User: What is the target, and where does the antibody sit on it?

Target: MALNPQYEDIGKGFVQQYYALFDNPVQRANVINFYSTTDSFMTFEGLQIQGAPKIMEKLSSLTFQKITRVITAVDSQPMFDGGVLINVLGRLQCDEDPPHAYSQIFVLKPMGGTFFCAHDIFRLNIHNSV

Starting antibody Fv: VH: QVELVQSGAEVKKPGESLKISCKGSGYTSTLYSIGWVRQAPGKGLEWMGIINLYNSDKRYSPSFQGQVTISADKSISTAYLQWSSLKASDTAMYYCATLDVIVNVFDYWGQGTLVTVSS VL: DIALTQPASVSGSPGQSITISCTGTSSDVRLIGFVSWYQQHPGKAPKLMIYDVSKRPSGVSNRFSGSKSGNTASLTISGLQAEDEADYYCSSFLVSEAYEVFGGGTKLTVL

This is the structural model for those sequences.
């Protein structure tokens, strides 16, 4: 019973909701409501950030206006605390830049009858390796 | 479809106990939680708290902490709101509503239970 | 000290457009980020009209629209009709607090 049997539906629904907000420049800042003031962590291209205020500062610092996104995979796993681990693979194009492959990991944790985003790891899949 | 059916109106005296119910159908407990909302006569909506029927995880509004008990019986898909000792100021309409845990809105509402507490 | 402030009343004539405002008591964008709007006729349960600032549930007329500017969300009703006369509540669910905030409500009168 520690595992949530609806982990896949929750994971897909969250990814849909998150990107619907984030990819709309008018709504982008609203994703901050998913993050806790103290208990949410973001690693954005290696930069480690804690808490919704600092996460908001990071997201507000991004200069692009338009995002075109193609999601190629969403993988979800149930966690023993009732949370959901989510791995997203896809491509995104910021403004007129070339499109880049990316990965993003979310961890959702149950809280007060709903879920918040406890962990968020974002990487463009741009490597210095072979 | 999601449907919430609440127990019938109650007329009570101060000091009496009361437990009202909200029975749901058409949803899974892992995707929806049940919230309780109070509306005193002629007044606005006040959020009282929320409970998930799947795991009984709950949160009270600070204004109602210690004044009511929110509980659930997941075997019959029912949430409860309970007073151990009613006051005249508890006279109000009480709604239950589903919280969609993905978009976090109260999208389906019960019909309401009118509770009248008078001497 | 988190609250949503609405005007106590607004009025309009049939066919006009009206706007109801909802302002957060804090400049924290989280308070206005997931604003929902509910319509409540006398003696009836509230009905969700708008969520996520501007989205309409299935079955809600496109005469109802939502928007946000700064720390203020707005509900606009175009082509005002007699049945629109009701109380309107804005609300925000603060996800990371598992906490719901309702505005004080606005009585819409159709003249």
């Amino acid at each position: 019973m520690a595992l949530n049997p609806q982990y896949e539906d929750i994971g897909k629904g969250f990814v849909q909701q998150y990107y619907a907000l984030f990819d709309n420049p008018v709504q982008r800042a609203n994703v901050i409501n998913f993050y806790s003031t103290t208990d949410s962590f973001m690693t954005f291209e290696g930069l480690q950030i804690q808490g919704a205020p600092k996460i908001m500062e990071k997201l507000s610092s991004l200069t692009f206006q338009k995002i075109t996104r193609v999601i190629t995979a969403v993988d979800s796993q149930p966690m023993f605390d009732g949370g959901v681990l989510i791995n997203v693979l896809g491509r995104l194009q910021c403004d007129e830049d070339p499109p880049h492959a990316y990965s993003q990991i979310f961890v959702l944790k149950p809280m007060g009858g709903t879920f918040f985003c406890a962990h968020d790891i974002f990487r463009l899949n741009i490597h210095n390796s072979v | 479809q999601v449907e919430l059916v609440q127990s019938g109106a109650e007329v009570k005296k101060p000091g009496e106990s009361l437990k009202i119910s909200c029975k749901g159908s058409g949803y899974t407990s892992t995707l929806y939680s049940i919230g309780w909302v109070r509306q005193a006569p002629g007044k606005g909506l006040e959020w009282m708290g929320i409970i998930n029927l799947y795991n009984s995880d709950k949160r009270y509004s600070p204004s109602f902490q210690g004044q009511v008990t929110i509980s659930a019986d997941k075997s019959i898909s029912t949430a409860y709101l309970q007073w151990s000792s009613l006051k005249a100021s508890d006279t109000a309409m009480y709604y239950c509503a589903t919280l969609d845990v993905i978009v976090n809105v109260f999208d389906y509402w019960g019909q309401g239970t009118l509770v009248t507490v008078s001497s | 000290d988190i609250a949503l402030t609405q005007p106590a009343s607004v009025s309009g004539s049939p066919g006009q457009s009206i706007t109801i405002s909802c302002t957060g008591t804090s400049s924290d964008v989280r308070l206005i980020g997931f604003v929902s709007w509910y319509q409540q006729h006398p003696g009836k349960a509230p009905k969700l009209m708008i969520y996520d600032v501007s989205k309409r549930p299935s079955g809600v007329s496109n005469r109802f629209s939502g928007s946000k500017s700064g720390n203020t969300a707005s509900l606009t009703i175009s082509g005002l009709q007699a049945e629109d006369e009701a109380d309107y509540y804005c609300s925000s669910f603060l996800v990371s607090e598992a906490y719901e905030v309702f505005g004080g409500g606005t009585k819409l009168t159709v003249l």

Model: The target is NTF2-related export protein from Cyclorrhapha flies, or possibly one domain of it. The site spans helices near its N-terminus, adjoining loops and a turn between two strands. All structures and binding effects here are predictions rather than measurements, and may be mistaken.

H: and L: mark the antibody's heavy and light chains, and target residues have no prefix. Numbering runs sequentially along each chain, without an antibody scheme. Each variant is compared with the reference, the best design so far.

User: What does L: serine 96 to alanine do?

Model: It is expected to help, and this variant becomes the reference. In CDR-L3, L:Ser96 hydrogen-bonds to the backbone of Tyr35 and rests against Ser36. Alanine gives up that bond and lies against Tyr35, Ser36 and Phe116, suggesting that a small nonpolar group suits this spot.

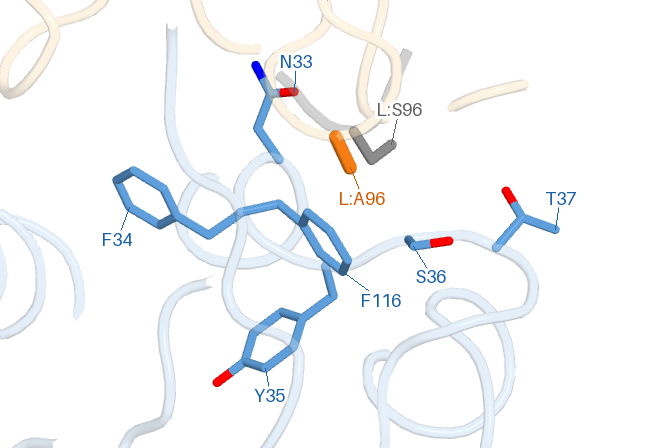
L: serine 96 to alanine near Tyr35, Ser36 and Phe116, with the old side chain gray, the new one orange and target residues blue. Each close-up shows one of several predicted models, with close polar atoms joined by dashes; the description keeps to bonds found in a majority of the models.

User: And L: glycine 33 to alanine?

Model: Predicted affinity is higher, so the mutation is kept. L:Gly33, in CDR-L1, meets Asn30 through a backbone hydrogen bond, while alanine nestles against both Asn30 and Asn33. Its methyl group may fill a small gap or steady the loop.

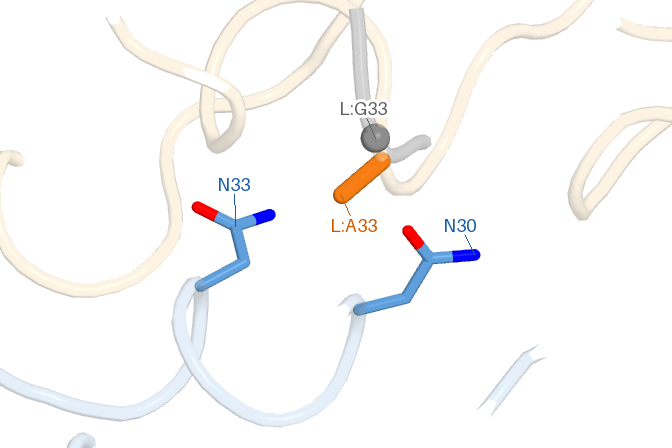
L: glycine 33 to alanine beside the target's Asn30 and Asn33.

User: What about L: alanine 96 to serine in this background?

Model: The reversal is expected to hurt, and alanine stays. Serine regains the bond to the Tyr35 backbone, and both residues touch Ser36 and Phe116, so lost packing is not the explanation. The bond may not repay the cost of taking a hydroxyl out of water.

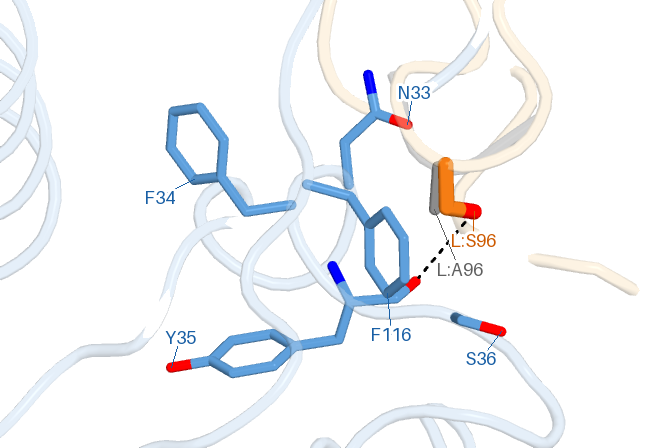
L: alanine 96 to serine near Tyr35, Ser36 and Phe116.

User: How does H: valine 101 to threonine fare?

Model: Predicted affinity is lower, leaving the reference unchanged. H:Val101, in CDR-H3, sits against Thr114 and Phe115. Threonine keeps only Thr114, and neighboring H:Ile102 loses Ile10. Since valine and threonine are similar in shape, the added polarity is the likely cause.

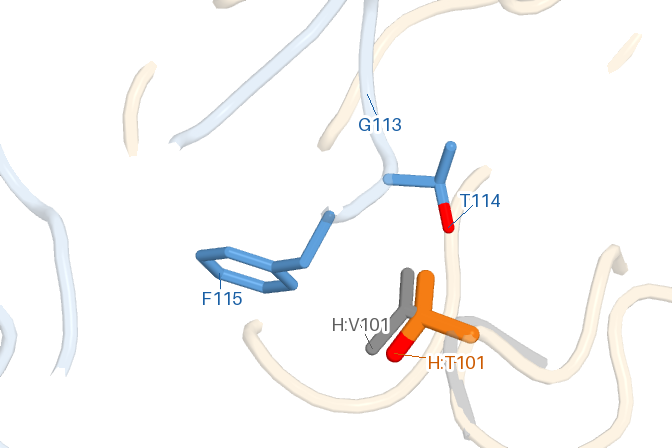
H: valine 101 to threonine beside Gly113, Thr114 and Phe115.

User: What happens with L: alanine 98 to methionine?

Model: This is expected to hurt badly and is set aside. L:Ala98, in CDR-L3, touches Met111 and Gly112 at the target's turn. Methionine also reaches Thr114 and Phe115, and H:Leu99 gains contact with Thr114. Despite the extra contacts, the long side chain may crowd the turn.

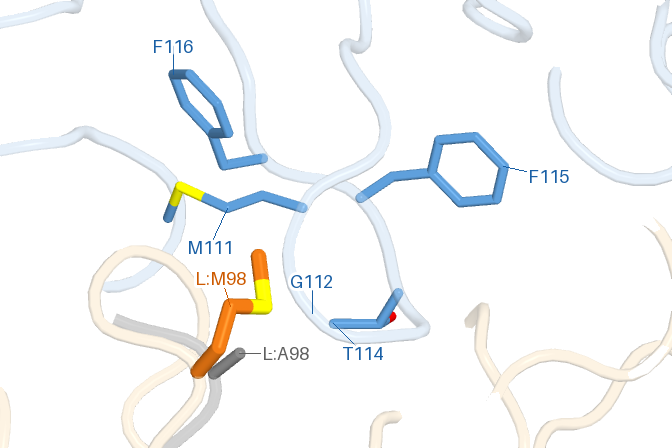
L: alanine 98 to methionine among Met111, Gly112, Thr114 and Phe115.

User: And L: arginine 30 to threonine together with L: valine 95 to tyrosine?

Model: Predicted affinity is far lower, and neither is kept. In the reference, L:Arg30 of CDR-L1 lies along Ile32 and Asn33 and hydrogen-bonds to Thr37 and the Tyr35 backbone. L:Val95 of CDR-L3 touches Asn33 and bonds to it through its own backbone. The variant cannot be placed reliably on the target, so its contacts are unknown. Losing arginine's reach, adding tyrosine's bulk, or both could be responsible.

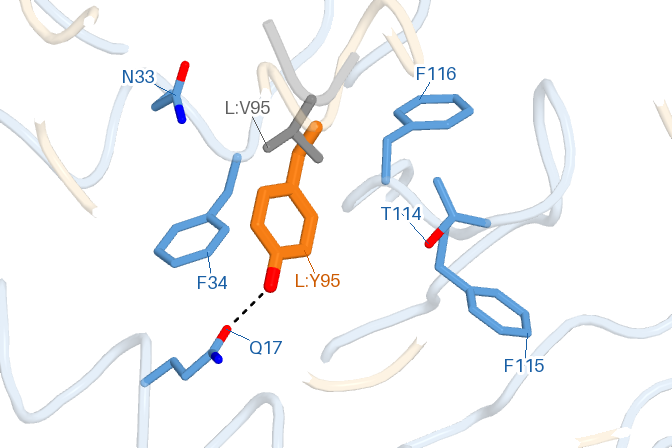
L: valine 95 to tyrosine with Asn33, Phe34, Phe115 and Phe116.

User: What about H: valine 101 to histidine?

Model: It is expected to hurt severely, so valine remains. Valine rests on Thr114 and Phe115, but the histidine variant has no dependable modelled arrangement to compare. A polar ring may be a poor match for this surface.

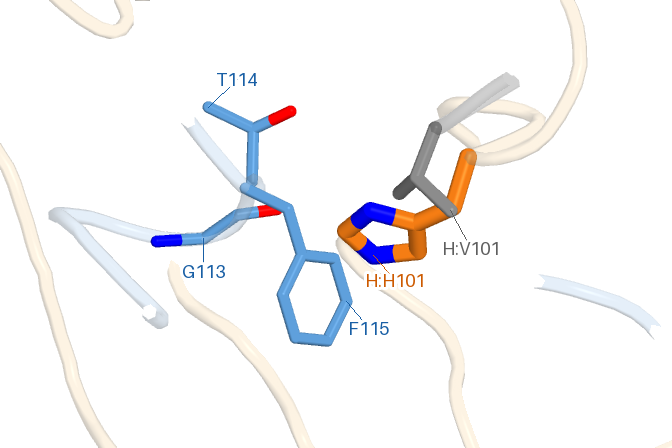
H: valine 101 to histidine with Gly113, Thr114 and Phe115.

User: How about H: leucine 99 to phenylalanine plus H: valine 101 to isoleucine?

Model: The pair raises predicted affinity, and both enter the reference. H:Ile101 keeps valine's contacts with Thr114 and Phe115, reaches Ile10 and adds a backbone hydrogen bond to Thr114. Nearby in CDR-H3, H:Phe99 only grazes the target, as leucine does. Elsewhere, H:Thr30 gains hydrogen bonds to Gln6 and H:Leu31 meets Asp9, while H:Ser33 loses its packing against Gly113 and L:Arg30 its bond to Thr37. Isoleucine plausibly bridges the hydrophobic Ile10 and Phe115, but neither mutation can be credited alone.

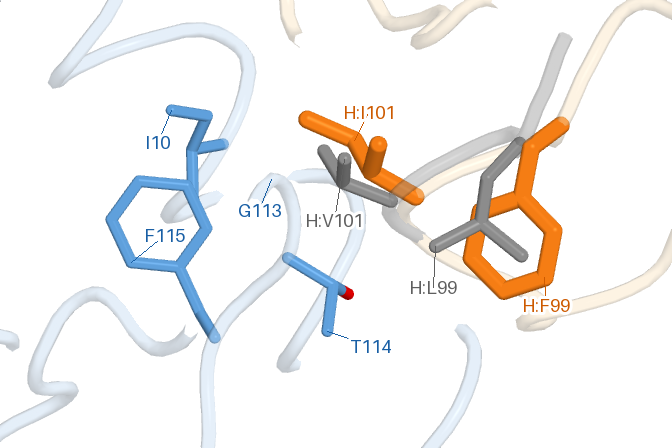
H: leucine 99 to phenylalanine and H: valine 101 to isoleucine with Ile10, Thr114 and Phe115.

User: What does L: phenylalanine 34 to glutamate do?

Model: Predicted affinity is much lower, so phenylalanine stays. This CDR-L1 ring lies against the target's Leu21, Asn30, Asn33 and Phe34. Glutamate offers only a hydrogen bond to Asn33, and L:Ala33 loses its contact with that residue. A charged group probably cannot replace the ring on this partly hydrophobic patch.

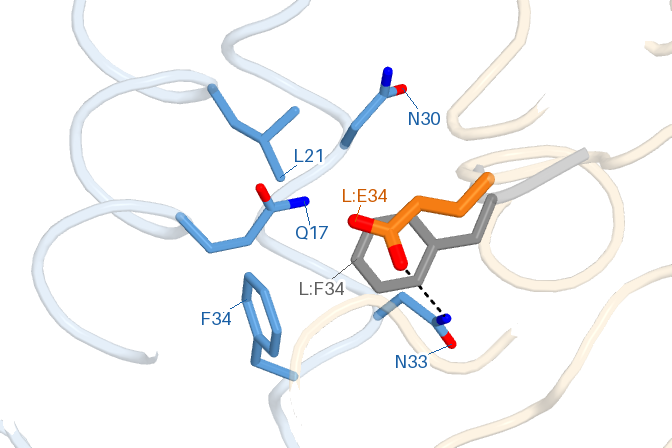
L: phenylalanine 34 to glutamate beside the target's Leu21, Asn30, Asn33 and Phe34.

User: And H: asparagine 55 to isoleucine?

Model: That mutation is expected to hurt and is dropped. H:Asn55, in CDR-H2, just brushes Asn4, whereas isoleucine settles against it. H:Thr30 gains packing against Gln6, but H:Leu31 loses Gln6, and H:Ile50 loses Gly112 and Gly113. The gain at the edge may come at the expense of the fit at the turn.

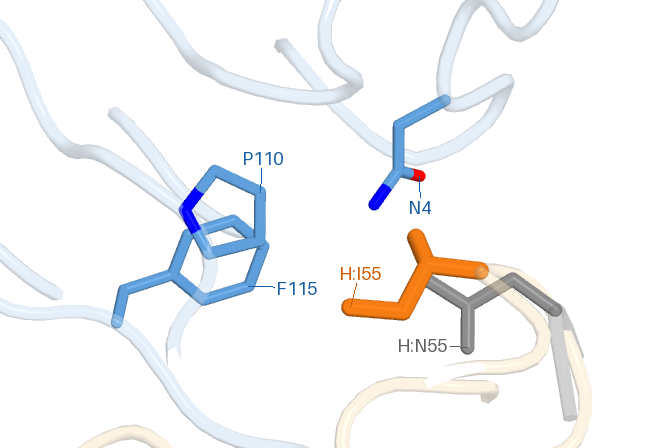
H: asparagine 55 to isoleucine with Asn4, Pro110 and Phe115.

User: What about H: valine 103 to leucine with L: isoleucine 32 to methionine?

Model: Together they are expected to help, and both are carried forward. In CDR-H3, leucine rests against Gln17, which valine hardly reaches. Neither L:Ile32 nor L:Met32, in CDR-L1, makes lasting contact with the target. L:Arg30 picks up Ala52, while L:Ala33 loses a backbone hydrogen bond to Asn30. Leucine's longer reach is a possible explanation, though an indirect effect of methionine cannot be excluded.

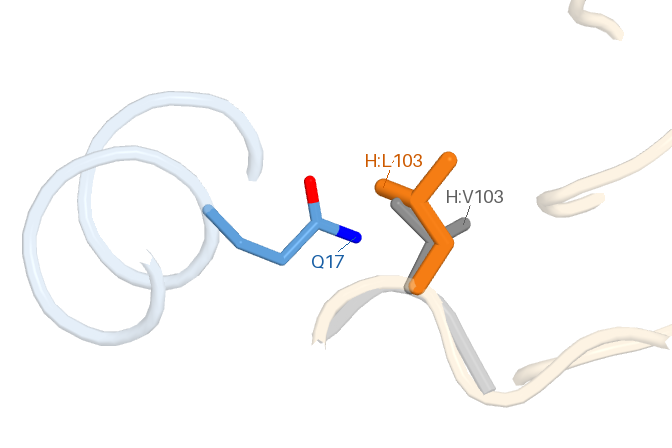
H: valine 103 to leucine beside Gln17.

User: How does H: isoleucine 101 to histidine compare?

Model: It gives far lower predicted affinity, and the reference stands. Histidine hydrogen-bonds to Thr114 and the Gly113 backbone and still touches Thr114, but gives up Ile10 and Phe115. H:Thr30 loses a bond to Gln6, and H:Leu31 loses Gln6 and Asp9, although L:Ala96 gains a backbone bond with Asn33 and contact with Tyr35. Polar bonds seem a poor trade for hydrophobic packing here.

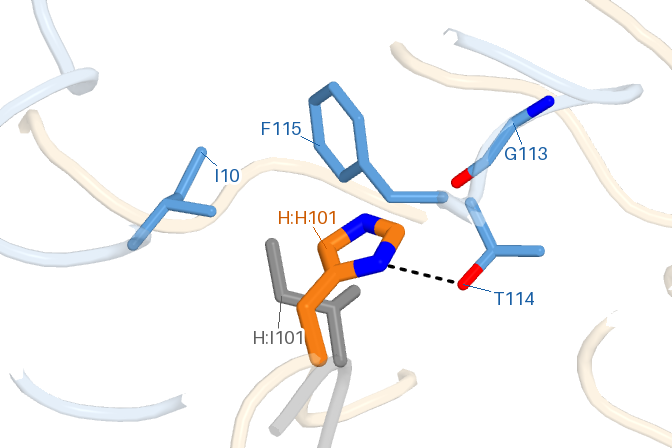
H: isoleucine 101 to histidine among Ile10, Gly113, Thr114 and Phe115.

User: What happens with H: aspartate 100 to asparagine?

Model: This is expected to hurt, so aspartate is retained. Neither residue holds a steady contact with the target from this CDR-H3 position, though H:Leu31 loses Ile10 in the variant. The contacts explain little; the charge might help organize the loop.

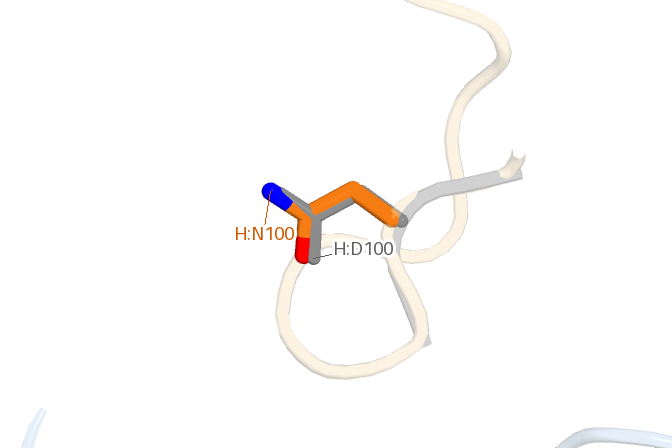
H: aspartate 100 to asparagine, with no target residue close enough to show.

User: And L: valine 95 to tryptophan?

Model: Predicted affinity is much lower, and valine stays. L:Val95 fits against the target's Asn33, Phe34 and Phe116. Tryptophan keeps these contacts and the backbone bond to Asn33, and adds Phe14 and Phe115. H:Tyr54 gains contacts with Leu3 and Pro5, and L:Ala96 a backbone bond with Asn33. However, H:Thr30 loses a bond to Gln6, H:Leu31 loses Asp9 and H:Leu103 loses Gln17. Such scattered changes suggest that the large ring shifts how the antibody sits.

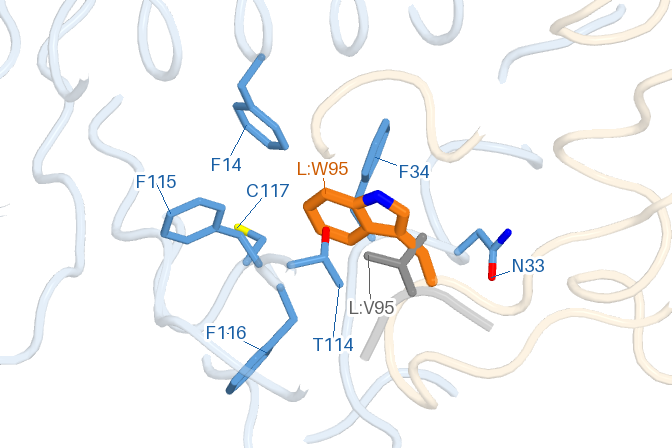
L: valine 95 to tryptophan among Phe14, Asn33, Phe34, Phe115 and Phe116.

User: Which design is best overall?

Model: It is the variant combining H:Phe99, H:Ile101, H:Leu103, L:Met32, L:Ala33 and L:Ala96. Its predicted affinity is far higher than the starting design's, and its interface is modelled with confidence.

Its sequence is: VH: QVELVQSGAEVKKPGESLKISCKGSGYTSTLYSIGWVRQAPGKGLEWMGIINLYNSDKRYSPSFQGQVTISADKSISTAYLQWSSLKASDTAMYYCATFDIILNVFDYWGQGTLVTVSS VL: DIALTQPASVSGSPGQSITISCTGTSSDVRLMAFVSWYQQHPGKAPKLMIYDVSKRPSGVSNRFSGSKSGNTASLTISGLQAEDEADYYCSSFLVAEAYEVFGGGTKLTVL

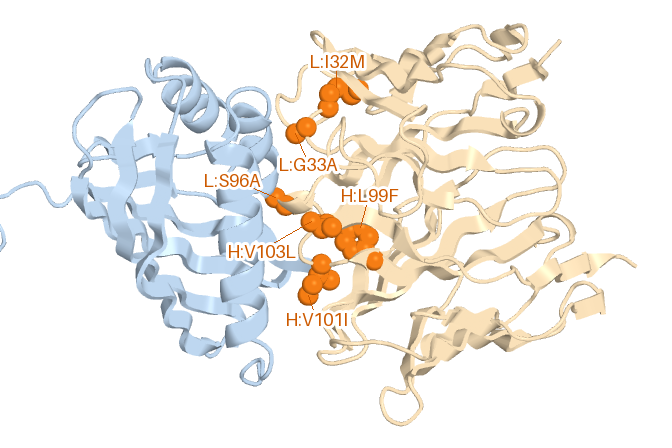
The whole final complex, with the target pale blue, the antibody pale orange and side chains that differ from the start as orange spheres.

User: What does this target want from a binder?

Model: The predictions favor nonpolar side chains sized to their sites. The interface centers on aliphatic H:Ile101 against Ile10, Thr114 and Phe115, aromatic L:Phe34 over the target's Leu21 and Phe34, and compact L:Val95 beside Asn33 and Phe116. Small methyl groups suit L:Ala33, L:Ala96 and L:Ala98. Around these, H:Leu103 meets Gln17 and L:Arg30 bonds to the Tyr35 backbone, although neither one's effect is isolated. H:Asp100 is preferred to asparagine even without steady target contact.

The predictions argue against polar replacements for H:Ile101, L:Phe34 and L:Ala96, bulky ones for L:Val95 and L:Ala98, and isoleucine in place of H:Asn55. An extra contact or hydrogen bond is not enough to raise predicted affinity when the side chain's size or polarity mismatches its surroundings.